# Editing a nanobody against a bacterial response regulator

The target is a response regulator transcription factor from the Terrabacteria group, possibly just part of the full protein. The binding site lies mainly toward its C-terminal end, where helices and loops mix greasy and charged side chains. All structures and outcomes here come from computer prediction, with no experiment to confirm them.

Target sequence: MLRAFIVAATPVLRSGLRAMLNSPGIEVVGDAPSLAAAPDLHSASVVVVDERLLDDVLRGIEGERGMAVLALADDERSATSLRILNLRGWGIVLPDAPPDELQAAVMAVGQGLVVLPPALAERMLNRLPVSLSEQNTPLDEPLTPREMQVLDWLGQGLSNKLIARQLQISEHTVKFHISSVYAKLGVSSRTEAVRRGSQLGIITQ

Starting nanobody: QVQLQESGGGLVQAGGSLRLSCAASGSIVSKAFMTWYRQAPGKQREWVATMYKGGNTHYASSVEGRFTLSRDNAKNTVYLQMNSLKPEDTAVYYCNLLRGPSEYWGQGTQVTVSS

Folding the sequences together gives this model.
Amino acid sequence: MLRAFIVAATPVLRSGLRAMLNSPGIEVVGDAPSLAAAPDLHSASVVVVDERLLDDVLRGIEGERGMAVLALADDERSATSLRILNLRGWGIVLPDAPPDELQAAVMAVGQGLVVLPPALAERMLNRLPVSLSEQNTPLDEPLTPREMQVLDWLGQGLSNKLIARQLQISEHTVKFHISSVYAKLGVSSRTEAVRRGSQLGIITQ
Amino acid sequence: QVQLQESGGGLVQAGGSLRLSCAASGSIVSKAFMTWYRQAPGKQREWVATMYKGGNTHYASSVEGRFTLSRDNAKNTVYLQMNSLKPEDTAVYYCNLLRGPSEYWGQGTQVTVSS
């Protein structure tokens, strides 16, 4: 019996997903509108999450090696975010996927497999680098000194409050720099920023 | 207090080469972000290249393929090898070191490329 938890923004989507996952092999152990409202998340082995909440869920399960995530999405960025987090299993299904497809995908990621729609899989395979030189795509815009300092401390796990103390600036100013770092790295979460910064050789973990 | 000393500037003909050095007075180069900037007369200071704390390098598009950063941690020195120099590369070149909360600047070294 695979234990699944649903994180989706609206009650209609949560109810729909519960109904679609009604299968002998799957136990939906809970649902929540956000990660913050999901105290039972660790009782599940698979998290089913809508696109709008994906970054929050991935941030909240950072370092959980026994977790699998299935996202309702249709974009390459979501797949990249899932791929880099070293999850047990991960996948994407289209938001309009029928119940049998959704059920099969949940089962597959729960077993440690990767699930992608064919068109998305094809795009990702065609974009794989064939040499190390192609992996070193530079930033479009360089990080400022302040942004480099902020990214470095994000990588060391410091909170915004502690970063602000170290730099003798406000938390509001730290958040501004973090947003600029996200934009320049092409990411939308703290976990992505640290991983991207390490991949580019900007910081060390 | 850490001090940065740039050297290696001078006059060179187009197509020539120069190697700039930025020496730090302490053992801090290996755990720092090291950046070269340049400023031509009447222009804003321009980013040239960065050696990141993680070891990778990043170059402005105007210098990529011609300029190369390297580091000698034993000498606490970062080098900027500048090849295939153009008159457009004429500027004062500044070394910047960023370590933790601290930012240090050198006084600059003049590079002049004649046609």

Numbering runs sequentially along each chain, with no antibody scheme.

At the start, the binder's CDR1 rests Phe33 on the target's Met148, Asp152 and Ile202. CDR2 hydrogen-bonds to the backbone of the target's Leu200–Ile202 stretch, while CDR3 lies against Pro145, Gln149 and Trp153. Each round edits the binder and is compared with the reference, the best design so far.

## Round 1: Asn56→Lys/His58→Gln

What happens when CDR2 takes Asn56→Lys/His58→Gln?

Prediction: The variant is a better predicted binder and becomes the reference. Lys56 trades asparagine's hydrogen bond to the target's Leu200 backbone for packing on that residue, keeping its Gly201 contacts. Gln58 leaves the target's Leu139, stays on Pro142 and hydrogen-bonds to the Asp140 backbone. The binder's Tyr52 also gains packing and a hydrogen bond with target Leu143. Flexible side chains may suit these loops, though the edits' contributions cannot be separated.

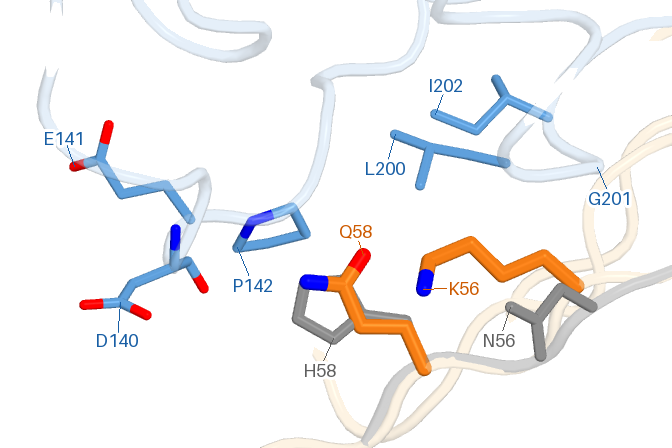
Asn56→Lys/His58→Gln near target Asp140, Pro142 and Leu200, with old side chains gray, new ones orange and target residues blue. Throughout, dashed lines are the polar contacts of just the one model drawn; the description keeps to bonds found in a majority of the models.

## Round 2: Ile28→Val/Met34→Val

Does Ile28→Val/Met34→Val in CDR1 make a difference?

Prediction: The predicted effect is neutral, and the reference stays. Neither position touches the target steadily, before or after. The binder's Gln58 loses its hydrogen bond to target Asp140, apparently at little cost.

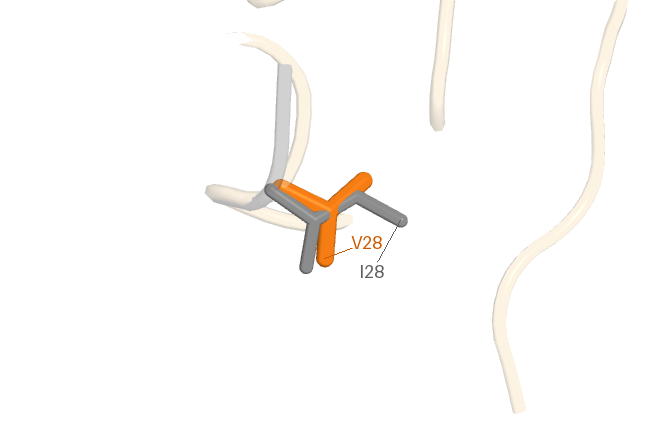
Ile28→Val, with no target residue close enough to draw.

## Round 3: Phe33→Met/Gly54→Asn

How does the design respond to Phe33→Met/Gly54→Asn?

Prediction: It is far less likely to bind, by the model, which finds no reliable placement for it. Phe33 had covered the target's Met148, Asp152 and Ile202, while Gly54 in CDR2 paired backbones with Gly201 and Ile202. Losing the ring or crowding the glycine's position could each be responsible.

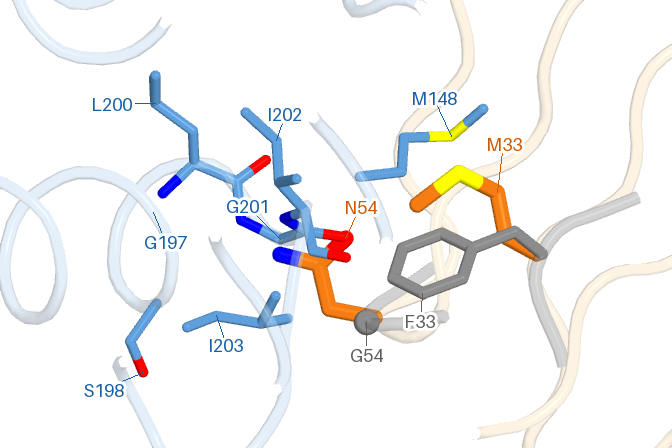
Phe33→Met/Gly54→Asn laid onto the earlier pose, near target Met148, Gly201 and Ile202.

## Round 4: Phe33→Tyr

What does the added hydroxyl of Phe33→Tyr do?

Prediction: The predicted effect is negative. Tyr33 keeps the target's Met148 and Asp152 but loses Ile202. Elsewhere, the binder's Gln58 and Pro101 let go of Asp140 and Trp153, respectively. The hydroxyl may fit poorly in this largely greasy spot.

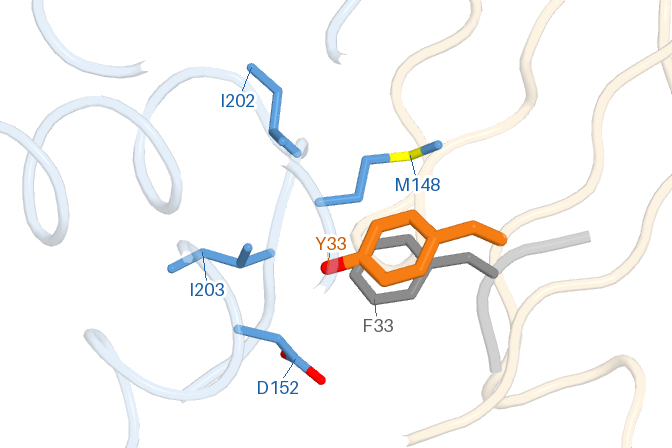
Phe33→Tyr beside target Met148, Asp152 and Ile202.

## Round 5: Met34→Val/Thr50→Ile

What comes of Met34→Val/Thr50→Ile?

Prediction: By the model, this design is more likely to bind, so both edits carry forward. In CDR2, Thr50 only grazed the target's Met148, whereas Ile50 packs on it and on Pro142. Position 34 still has no steady contact. A nonpolar side chain plausibly suits those nonpolar neighbors, but neither edit is tested alone.

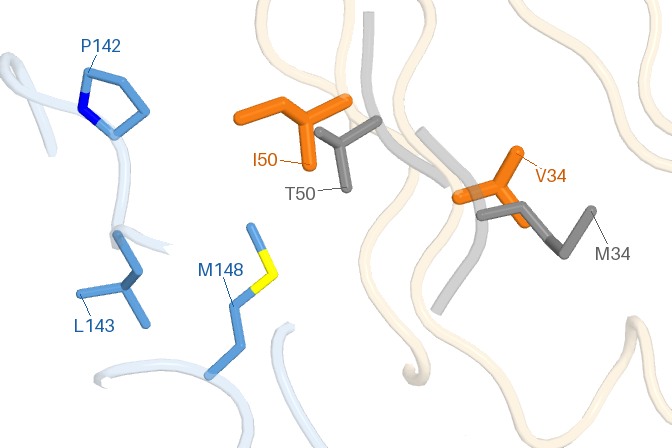
Met34→Val/Thr50→Ile, with target Pro142, Leu143 and Met148.

## Round 6: Lys53→Arg

How does Lys53→Arg, a swap of positive residues in CDR2, fare?

Prediction: The result is a much poorer predicted binder. Like lysine, Arg53 packs against the target's Asp152, forms a salt bridge with it and bonds to the Ile202 backbone. The binder's Phe33 slips off Ile202, but the contacts don't explain so large a drop.

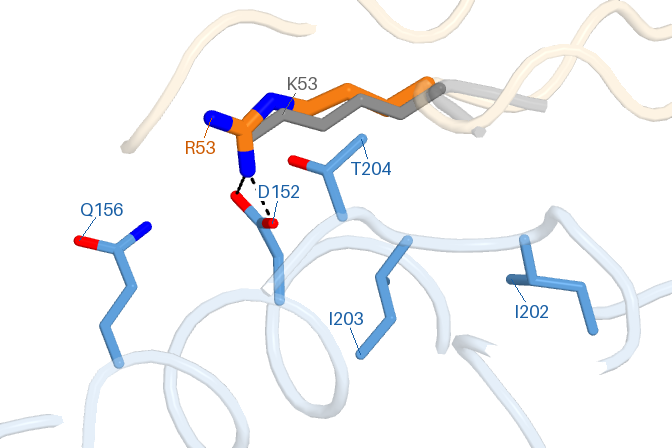
Lys53→Arg near target Asp152, Gln156 and Ile202.

## Round 7: Lys56→His/Leu98→Ile

Where does Lys56→His/Leu98→Ile take the design?

Prediction: Binding becomes less likely, by the model. His56 keeps the target's Gly201 but exchanges Leu139 and Leu200 for Pro138. In CDR3, Ile98 holds the target's Pro145 and Gln149 but loses Met148. New contacts from the binder's Phe33 to Ile203 and Pro101 to Gln149 evidently do not compensate.

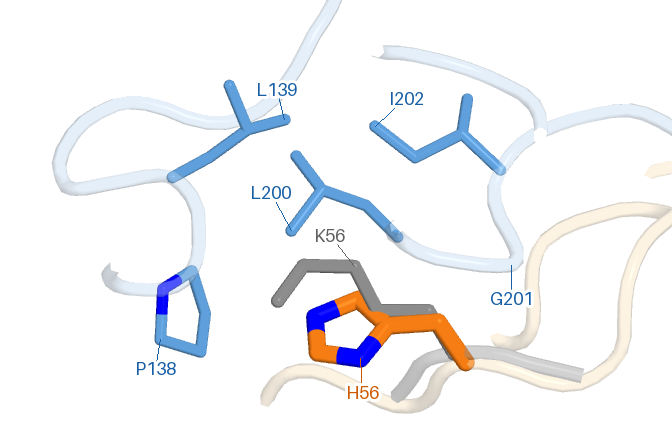
Lys56→His near target Pro138, Leu139, Leu200 and Gly201.

## Round 8: Lys56→His

What about Lys56→His alone?

Prediction: Predicted binding is essentially unchanged, so Lys56 stays. Histidine again keeps the target's Gly201 while losing Leu139 and Leu200, and the binder's Phe33 loses Ile202. This suggests that round 7 suffered from Leu98→Ile, alone or in combination, perhaps because isoleucine's branch near the backbone limits its reach toward Met148.

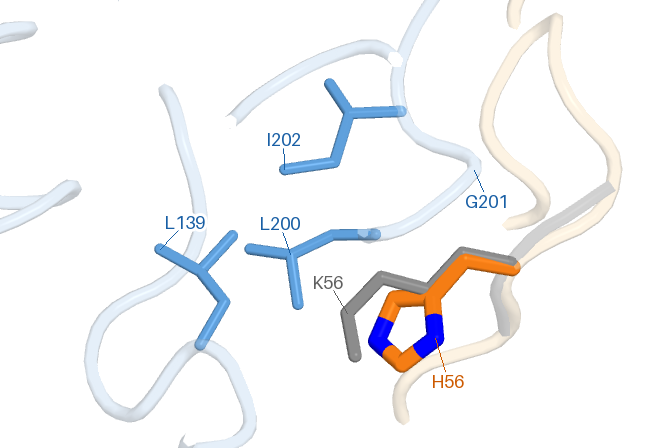
Lys56→His beside target Leu139, Leu200 and Gly201.

## Round 9: Phe33→Ile

What follows from Phe33→Ile, which stays hydrophobic?

Prediction: The predicted effect is strongly negative, and the model cannot settle on a complex. Greasiness alone seems insufficient: spanning the target's Met148, Asp152 and Ile202 probably takes a broad, flat ring.

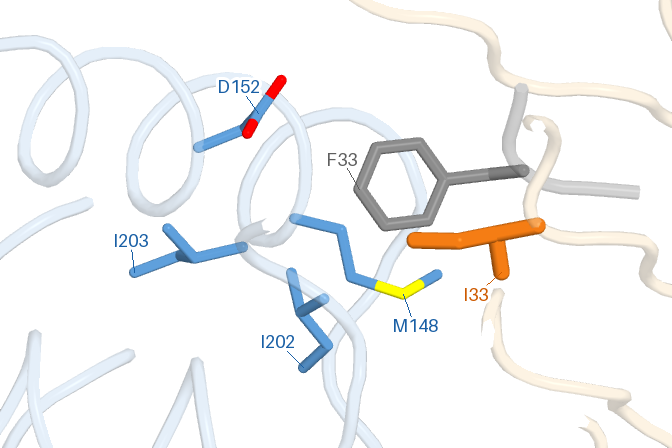
Phe33→Ile near target Met148, Asp152 and Ile202.

## Round 10: Ala32→Ser

Does Ala32→Ser in CDR1 matter?

Prediction: The predicted effect is positive, making this the new reference. Neither residue touches the target steadily, so contacts offer no explanation. Serine might influence the loop that presents the binder's Phe33, but that is a guess.

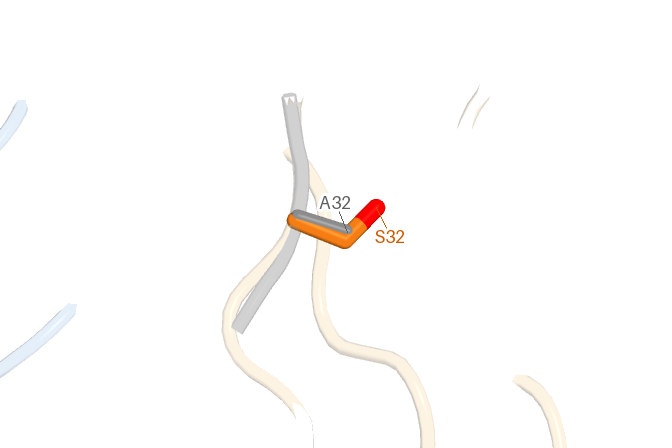
Ala32→Ser, with no target residue near enough to show.

## Round 11: Phe33→Leu/Tyr52→Lys

What if Phe33→Leu/Tyr52→Lys replaces both rings?

Prediction: This is a far poorer predicted binder, with no dependable pose. Tyr52 had hydrogen-bonded to the target's Leu143 backbone and packed on Leu143, Met148 and Ile202, sharing Met148 and Ile202 with Phe33. A charged lysine may be unwelcome there, and leucine may cover too little. Either could account for the drop.

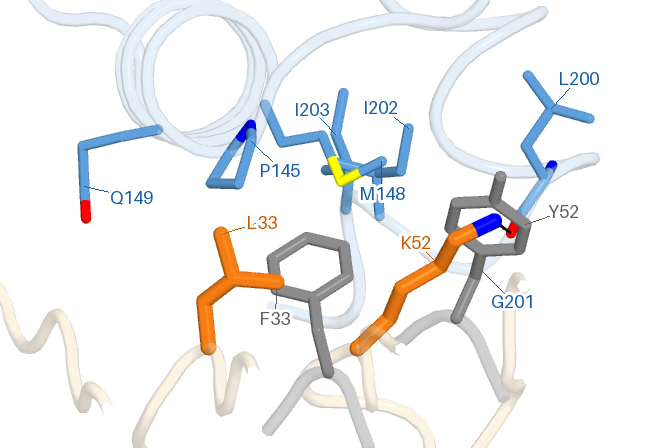
Phe33→Leu/Tyr52→Lys near target Met148 and Ile202.

## Round 12: Thr35→Gly/Ser102→Glu

How does Thr35→Gly/Ser102→Glu play out?

Prediction: The model makes binding much less likely. Gly35 in CDR1 loses threonine's light touch on the target's Met148, while Glu102 in CDR3 brushes Gln149 as serine did. The binder's Leu98 also loses Gln149. These modest changes leave the size of the drop unexplained, though glycine might loosen the fold and glutamate adds charge near an acidic site.

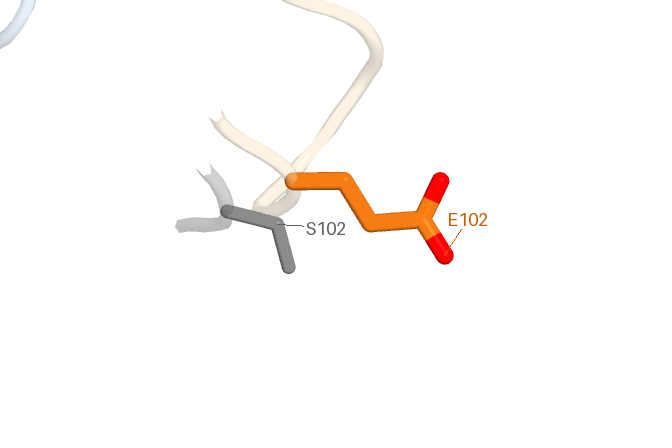
Ser102→Glu, with no target residue within drawing range.

## Round 13: Leu98→Phe

What does the larger side chain of Leu98→Phe bring?

Prediction: Its predicted effect is sharply negative, leaving no trustworthy pose. Leucine had nestled against the target's Pro145, Met148 and Gln149. Together with the isoleucine variant, this suggests a spot sensitive to shape, where a ring may not fit.

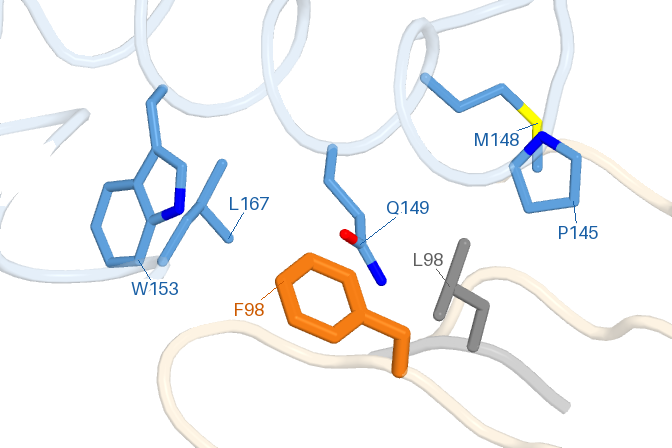
Leu98→Phe near target Pro145, Met148 and Gln149.

## Round 14: Pro101→Arg

What happens with Pro101→Arg in CDR3?

Prediction: The variant is about as likely to bind, by the model, and is not kept. Proline's packing on the target's Trp153 gives way to glancing contacts with Gln149, Trp153 and Gln166. That packing appears replaceable.

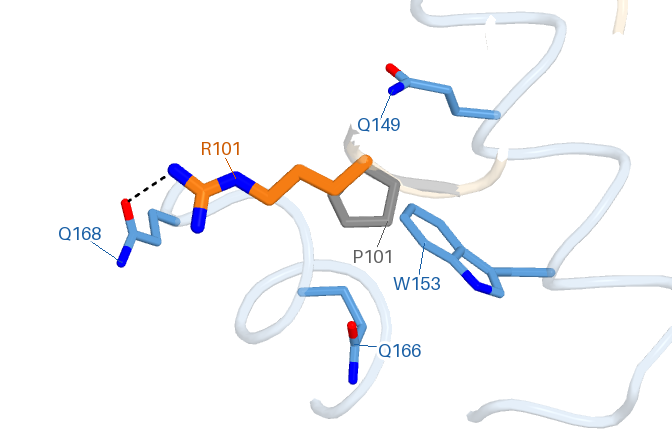
Pro101→Arg near target Gln149, Trp153 and Gln166.

## Round 15: Tyr52→Ile/Pro101→Phe

And how does Tyr52→Ile/Pro101→Phe fare?

Prediction: It makes a much poorer predicted binder, which the model cannot place with confidence. Isoleucine lacks both the ring that lay on the target's Met148 and Ile202 and the hydroxyl for bonding to Leu143. Phe101 replaces the proline that rested on the target's Trp153 and could also be at fault.

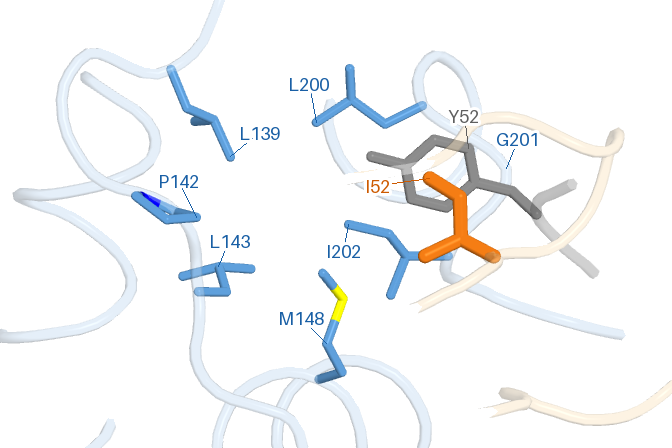
Tyr52→Ile near target Leu143, Met148 and Ile202.

## The final design

The best design comes from round 10 and carries Ala32→Ser/Met34→Val/Thr50→Ile/Asn56→Lys/His58→Gln. It is a far better predicted binder than the start, with a confidently modelled interface.

Final sequence: QVQLQESGGGLVQAGGSLRLSCAASGSIVSKSFVTWYRQAPGKQREWVAIMYKGGKTQYASSVEGRFTLSRDNAKNTVYLQMNSLKPEDTAVYYCNLLRGPSEYWGQGTQVTVSS

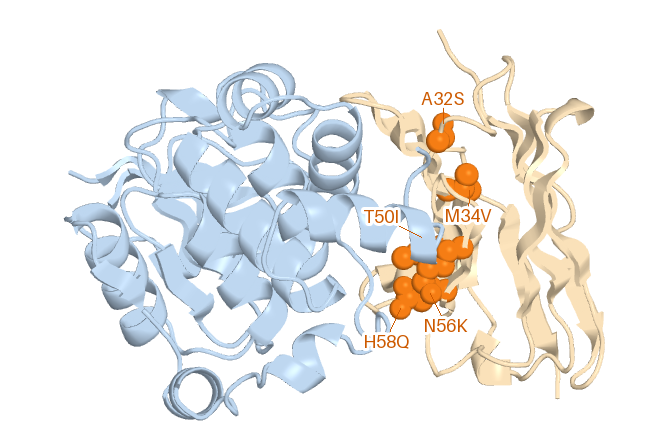
The final complex, with the target pale blue, the binder pale orange and side chains that differ from the start as orange spheres.

## What this target wants

The predictions favor a close-fitting hydrophobic cluster around the target's Met148, made of the binder's Phe33, Ile50, Tyr52 and Leu98. Position 33 does best with a plain aromatic ring and position 98 with leucine. Tyr52 supplies a ring and a hydrogen bond, though it is never changed alone.

Around that cluster, the model favors the binder's Lys53 against target Asp152, and retains Gly54 and Gly55 for backbone bonds to the target's Gly201–Ile202 loop. Gln58 reaches the target's Asp140 backbone, and Ser32 helps without steady contact. Position 56 tolerates histidine, and position 101 arginine.

The predictions argue against replacing Phe33, reshaping Leu98, putting arginine at 53 or combining Gly35 with Glu102. At the heart of this site, even chemically similar swaps can be costly in the model.